# Design review: a minibinder against a Nannocystis tryptophan synthase alpha chain

A lone arginine stood among the aspartates and glutamates of this site, a face of β-strands bordered by asparagines on one side and small or hydrophobic residues on the other. The target was a Nannocystis sequence annotated as tryptophan synthase alpha chain, possibly a single domain of it, and the binder was an 82-residue miniprotein.

Target sequence: MRGASLFGSFVFVSSLALGSCGPPPPPGYCAGPVCGCSGGDNCVLDCPAAGCDAECHDVSNCDAGCGDMCNLSCHNNSNCDLECGDACSVDCESVSNCEVACGADCAVDCRNLSNCDVVMISGEASCEGVGSCEIRCALPDGSTEPASDCGDGRFSCPVGSC

Starting binder: NFLFFRIYMTPKQVKEYVEKIKPDSIKEREDDGYAKLRVVATPEQAKEVLEYLSKSPNLTLRGREFPGFSVVYIRVPADDDQ

The two are predicted to dock like this:
Amino acid sequence: MRGASLFGSFVFVSSLALGSCGPPPPPGYCAGPVCGCSGGDNCVLDCPAAGCDAECHDVSNCDAGCGDMCNLSCHNNSNCDLECGDACSVDCESVSNCEVACGADCAVDCRNLSNCDVVMISGEASCEGVGSCEIRCALPDGSTEPASDCGDGRFSCPVGSC
Amino acid sequence: NFLFFRIYMTPKQVKEYVEKIKPDSIKEREDDGYAKLRVVATPEQAKEVLEYLSKSPNLTLRGREFPGFSVVYIRVPADDDQ
Repeated sequence: MRGASLFGSFVFVSSLALGSCGPPPPPGYCAGPVCGCSGGDNCVLDCPAAGCDAECHDVSNCDAGCGDMCNLSCHNNSNCDLECGDACSVDCESVSNCEVACGADCAVDCRNLSNCDVVMISGEASCEGVGSCEIRCALPDGSTEPASDCGDGRFSCPVGSC
Repeated sequence: NFLFFRIYMTPKQVKEYVEKIKPDSIKEREDDGYAKLRVVATPEQAKEVLEYLSKSPNLTLRGREFPGFSVVYIRVPADDDQ
């Protein structure tokens, strides 16, 4: 049987284990669709369920990924590297770097950061109190282009969608 | 045991390799004894990068594929034996 993959779903198990997995312990773990990590150097969150609610805070580095329709929150960290599928909401606050890769219909909010860097197929991103805000739209050929500047720190993809 | 062969790559070597692939972008950051690179590329380029770099046991690699593009994250220890 298999452990983790890169990282999608996985099949466990082998031996006659009675009972499936019990609930994971709190901080740094997932309890169903709610995942969190805090306190420490590095955190990796992988939330396979759609609609996950994931939060990283008070760590040096947070690498978090999830499926569609997720809420990712990252705050009071040095760095956040976040990835999500479609229709996700991402919030970065009070970190040095926030780097986001997202699919379609994403909403990304960056506040009080040194660097916010977003690549998405479509959606909206906002920057407030951000030293460097680089929002780019992914094109079908694998390249990216600067997002439309919609004013008031808001950016949108695809280009022209304000 | 005598024919055991390892390919360890330094941050400079990884960056030079990825630059030859000519991805859409490479972002590099230092993180407490490591270099981290984020590479935005086509899915085909990302597969090539992941396959080549997976031969180097000192690297941690992650990839995510979206329609039309992929992102590859590479973590490279800065502090390596010569």

All structures and binding outcomes here were computational predictions, and none was measured. Each design added mutations to the incumbent, the best binder up to that point, and was compared with it.

## The hydrophobic edge

Design 1 introduced G68Y in a binder loop, where the glycine had made a backbone hydrogen bond with the target's Gly142. It was a better predicted binder and became the incumbent. Tyr68 lay against the target's Ile121, Ala138, Leu139 and Pro140, although the Gly142 bond disappeared and binder Phe69 left Ile121. The ring probably covered nonpolar surface that glycine could not reach.

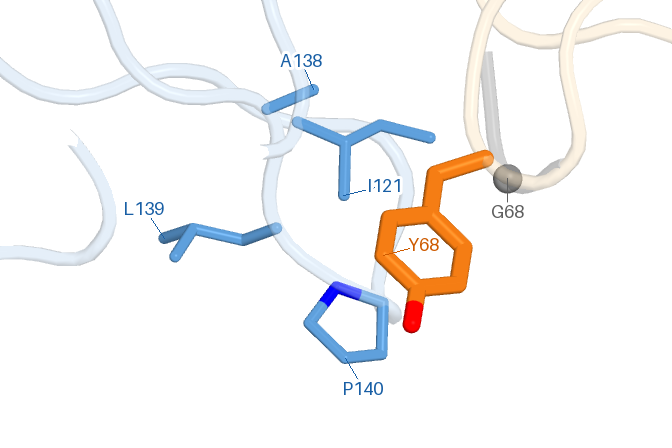
G68Y beside the target's Ile121, Ala138, Leu139 and Pro140, with the old side chain gray, the new one orange and target residues blue. In every panel, a dashed line is a polar contact in that particular model; only those that persist from model to model count as bonds in the text.

Design 2 made F66V in the binder's third strand, replacing a ring that rested on the target's Cys84, Ala101, Cys102 and Gly103. The result was a far poorer predicted binder, with no reliable placement on the target. Valine was presumably too short to span this patch of small residues.

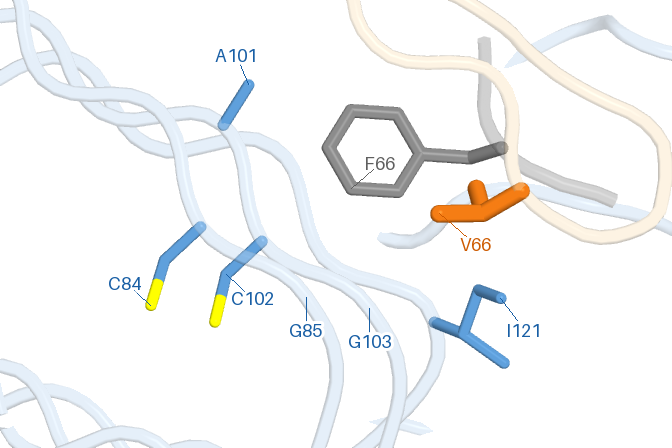
F66V near the target's Cys84, Ala101, Cys102 and Gly103.

## Around the target's Glu83 and Asn42

In design 3, R64H replaced a binder arginine that lay against the target's Glu83 and hydrogen-bonded to the backbone of its Cys66. This gave a poorer predicted binder. Histidine touched Glu83 and Cys84 but missed the backbone bond, suggesting that arginine's reach and charge mattered.

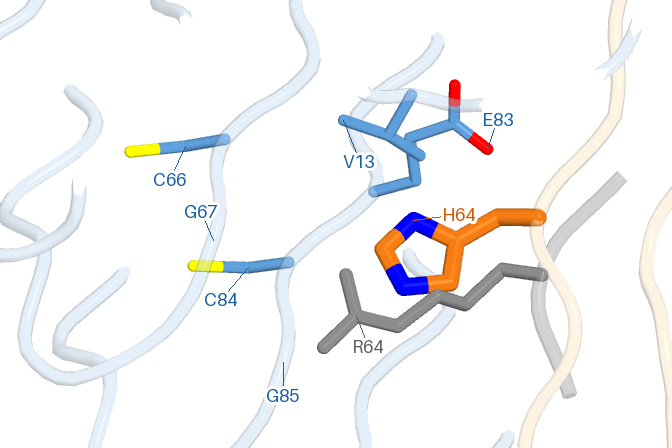
R64H near the target's Cys66, Glu83 and Cys84.

Design 4 carried Y34F, at a second-strand position with no lasting target contact. Predicted binding was essentially unchanged, and the incumbent stayed. Phenylalanine made no lasting contact either, so the hydroxyl appeared dispensable.

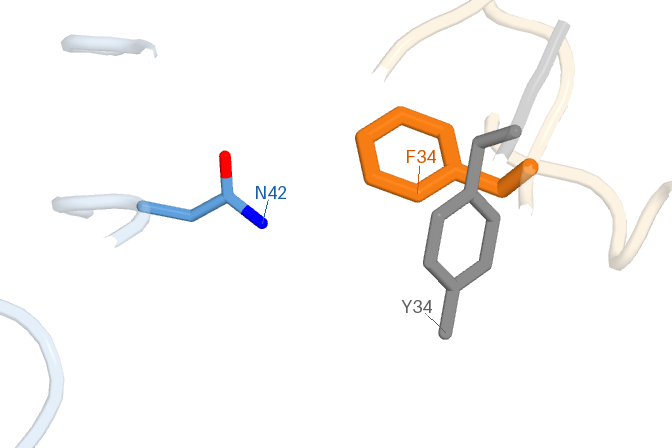
Y34F with the target's Asn42.

Design 5 paired R64F with R75Y. Binder Arg64 had held the target's Cys66 backbone and Glu83, while Arg75 only grazed Asn42 and Asp63. The pair made a poorer predicted binder. In a shifted pose, Phe64 met the target's Gly65 and Glu83, and Tyr75 hydrogen-bonded to Asp63. Losing the Cys66 bond may have hurt, but the mutations' effects could not be separated.

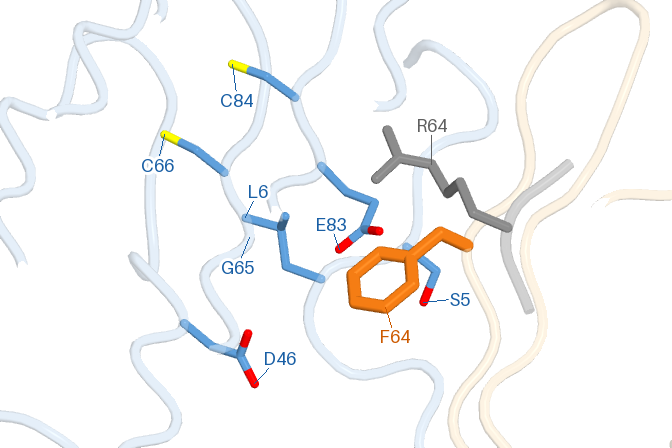
R64F near the target's Gly65, Cys66 and Glu83.

Design 6 tried R64Q on the same arginine, the partner of the target's Cys66 and Glu83. It proved a far poorer predicted binder. Glutamine kept only the Glu83 contact, and binder Lys27 traded its salt bridge with Glu134 for one with Glu99. A shorter, neutral hydrogen-bond donor apparently could not substitute, though the contacts did not explain why it fared worse than histidine.

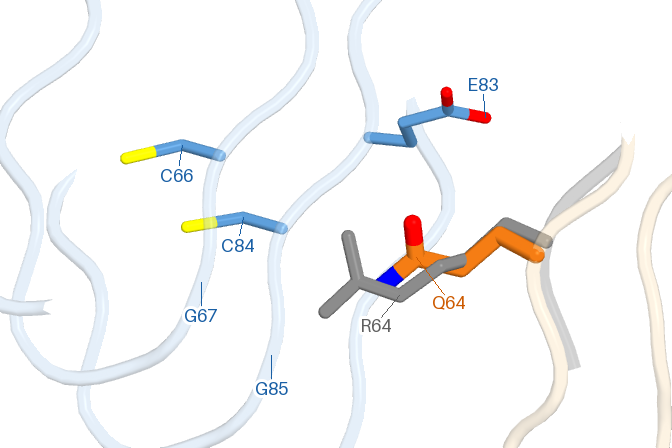
R64Q near the target's Cys66, Glu83 and Cys84.

## The Ile121 and Thr144 end

In design 7, P67W changed a loop proline that sat against the target's Ile121. A poorer predicted binder resulted. Tryptophan touched the same isoleucine, so the contacts offered no explanation; proline may have helped shape the loop.

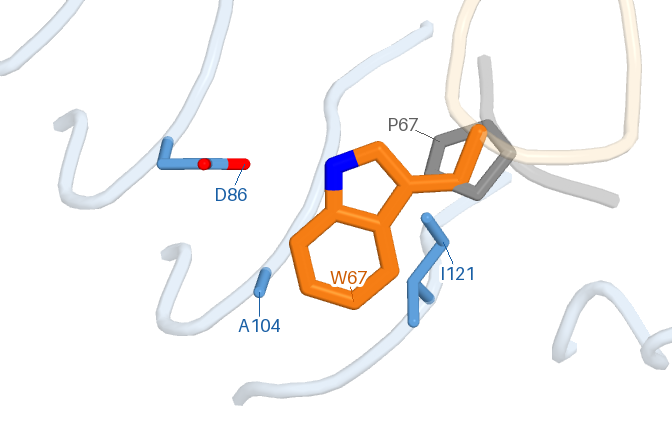
P67W with the target's Asp86, Ala104 and Ile121.

Design 8 made D24G in the binder's first strand. The aspartate had formed a salt bridge with the target's lone arginine, Arg136, touched Ser143, and hydrogen-bonded to the side chain and backbone of Thr144. This was a far poorer predicted binder. Glycine held none of these contacts, the pose moved, and binder Arg38 lost Glu99 and Val100. The carboxylate probably anchored this end of the interface.

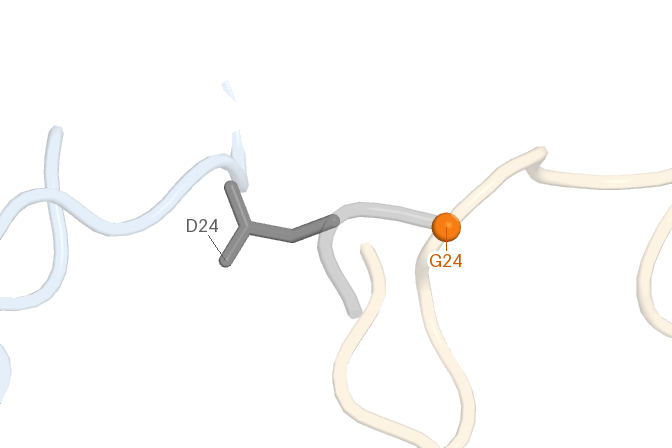
D24G with the old binder laid onto the new pose and no target residue close enough to draw.

Design 9 introduced F69Y in the fourth strand, where the ring contacted the target's Val119 and Ala138. As a predicted binder it was level with the incumbent, which remained. Tyrosine kept both contacts, reached Ala101, and hydrogen-bonded to the backbone of Cys102 and Val119. Those bonds may merely have repaid the cost of taking a hydroxyl out of water.

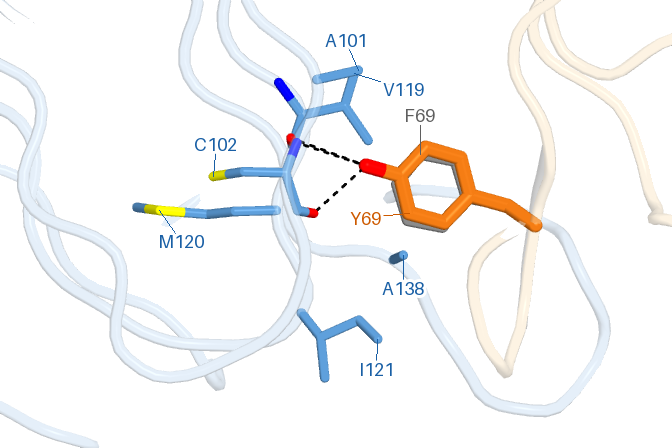
F69Y among the target's Ala101, Cys102, Val119 and Ala138.

## The acidic face and its cysteine border

Design 10 combined R29Q and G63A. Binder Arg29 had formed salt bridges with the target's Asp81 and Glu99 and a hydrogen bond with Asn79, whereas binder Gly63 only brushed Glu83. The combination was a poorer predicted binder. Gln29 scarcely reached Asn79, and Ala63 had no stable contact. Lost charge pairing was a plausible cause, although neither mutation was tested alone.

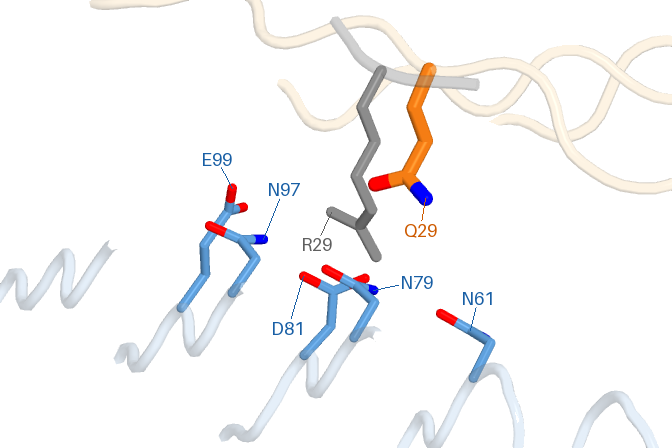
R29Q near the target's Asn79, Asp81 and Glu99.

Design 11 joined R29Q, at that same partner of Asn79, Asp81 and Glu99, with R38E. Binder Arg38 had paired with the target's Glu99 and Asp117 and bonded to the Val100 backbone, close to the like-charged Arg136. The outcome was a poorer predicted binder. Gln29 hydrogen-bonded to Asn97, while Glu38 gained a salt bridge with Arg136 but faced the negative charges of Glu99 and Asp117. Together the mutations probably left this acidic surface short of positive partners.

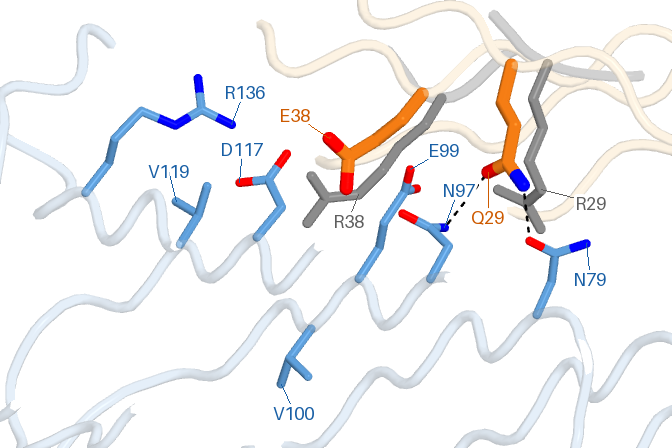
R38E and R29Q near the target's Asn97, Glu99, Asp117 and Arg136.

Design 12 contained V40S and R64T. Binder Val40 had lightly touched the target's Val119, Arg136 and Thr144, and Arg64 had engaged Cys66 and Glu83. It was a far poorer predicted binder, and no dependable pose emerged. This fitted the earlier losses at position 64, but the serine could also have contributed.

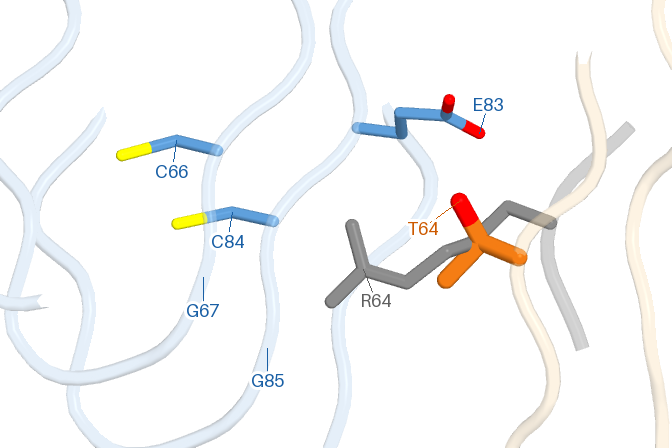
R64T near the target's Cys66, Glu83 and Cys84.

Design 13 made R38K, replacing the arginine that contacted the target's Glu99, Asp117 and Val100 near Arg136. This yielded a better predicted binder and the next incumbent. Lysine kept both salt bridges and the Val100 bond, and added a hydrogen bond to the Asp117 backbone. Elsewhere, binder Lys27 paired with Glu99 and Arg62 with Asp46. The compact amine may have fitted among the carboxylates and backbone oxygens better than arginine's broad guanidinium group.

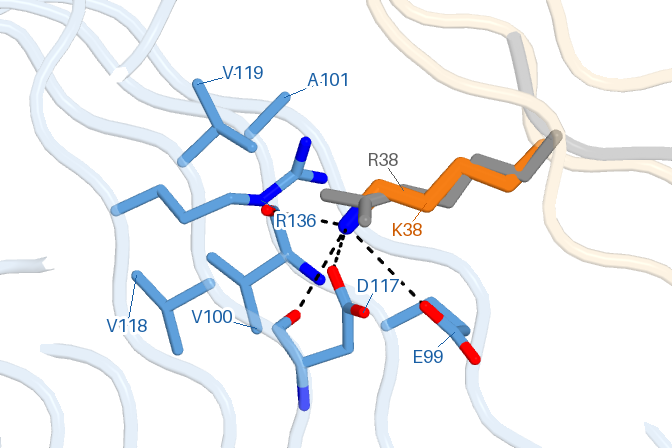
R38K among the target's Glu99, Val100, Asp117 and Arg136.

Design 14 tested R64F alone. In this incumbent, the arginine bonded to the target's Cys66 backbone, touched Cys84 and formed a salt bridge with Glu83. The mutation produced a far poorer predicted binder. Phenylalanine retained only nonpolar contact with Glu83, and the pose shifted, suggesting that bulk could not replace arginine's polar interactions. Because the incumbent had changed, the milder loss in design 5 could not be credited to R75Y.

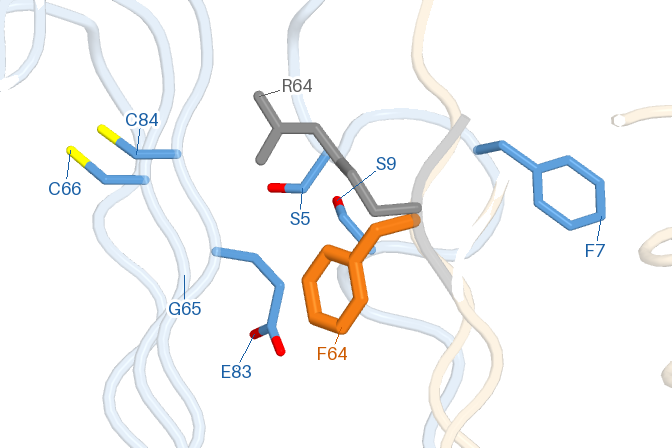
R64F near the target's Gly65, Cys66, Glu83 and Cys84.

## The asparagine row and the middle of the sheet

Design 15 brought together D31F and Y34L. Binder Asp31 had hydrogen-bonded to the target's Asn79, and Tyr34 had no persistent contact. The double mutant was a better predicted binder and took over as incumbent. Phe31 lay across the target's Asn61 and Asn79, Leu34 skimmed Asn42 and Asn61, and binder Asp32 gained a hydrogen bond to Ser60. Flat amide groups can support an aromatic ring, and removing an acid near an acidic face may have helped, but neither mutation was isolated.

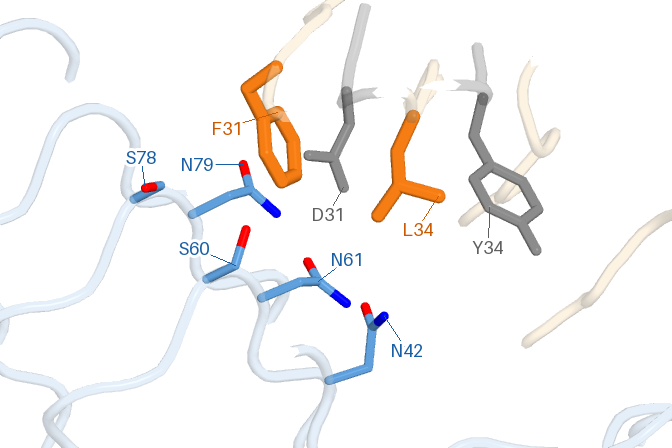
D31F and Y34L near the target's Asn42, Ser60, Asn61 and Asn79.

In design 16, Y73V replaced a fourth-strand tyrosine that contacted the target's Asp81, Leu82, Glu83 and Glu99 and hydrogen-bonded to the backbone of Leu82 and Glu99. It was a far poorer predicted binder. Valine only grazed Glu83, and the binder changed position. The tyrosine had probably both filled space and tied neighboring target strands to the binder.

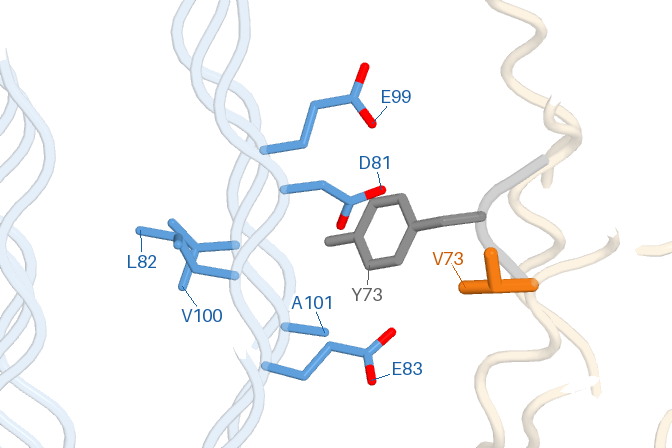
Y73V near the target's Asp81, Leu82, Glu83 and Glu99.

Design 17 put Y73T at the same position, between the target's Leu82 and Glu99. Here too the result was a far poorer predicted binder. Threonine hardly reached Glu83, and the pose slipped. A hydroxyl apparently achieved little without a ring to carry it to the target's backbone.

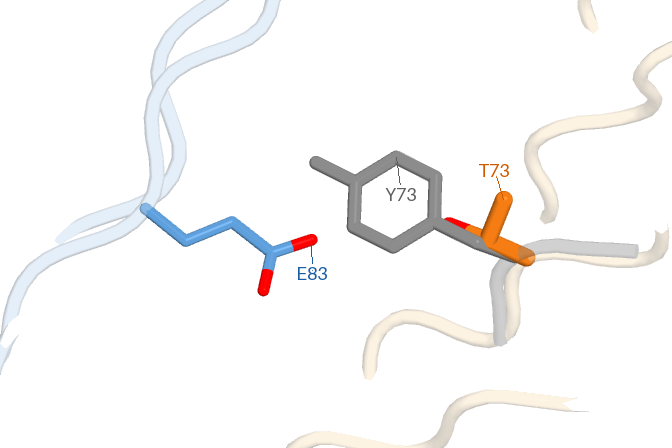
Y73T with the target's Glu83, the old binder laid onto the new pose.

Design 18 introduced V71F where the binder's valine rested on the target's Ala101. A far poorer predicted binder came out, lacking any trustworthy pose. The ring was probably too large for the gap between the sheets.

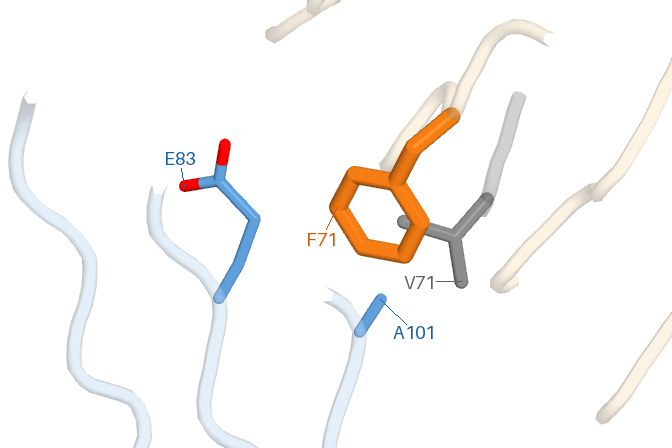
V71F with the target's Glu83 and Ala101.

## The whole interface

The best design overall was design 15, carrying G68Y, R38K, D31F and Y34L. It was a far better predicted binder than the start, with a confidently modelled interface.

Final binder: NFLFFRIYMTPKQVKEYVEKIKPDSIKEREFDGLAKLKVVATPEQAKEVLEYLSKSPNLTLRGREFPYFSVVYIRVPADDDQ

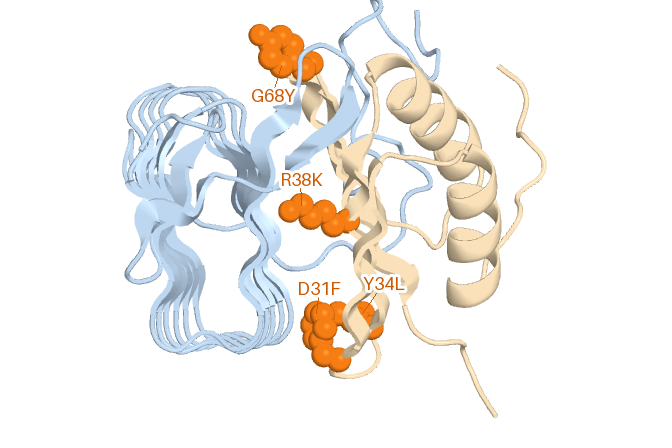
The final complex, with the target pale blue, the binder pale orange and the side chains that differ from the start as orange spheres.

The predictions favored positive binder side chains over the target's acidic face: lysine at 38 for Glu99 and Asp117, arginine at 64 for Glu83 and the Cys66 backbone, and probably arginine at 29 for Asp81 and Glu99. Binder Lys27, Lys36 and Arg62 also formed salt bridges but were never varied. At the target's Arg136 and Thr144, the favored partner was the aspartate at binder position 24.

They also favored rings at particular binder positions: Phe66 over the small residues around Ala101, Tyr68 on the patch from Ile121 to Pro140, Tyr73 reaching the Leu82 and Glu99 backbone, and either phenylalanine or tyrosine at 69. Phe31 over the asparagines was supported only together with Leu34. The changes to avoid, by these predictions, were shrinking positions 24, 66 or 73, replacing Arg64, removing positive charge from the acidic face, and putting large rings in place of Pro67 or Val71.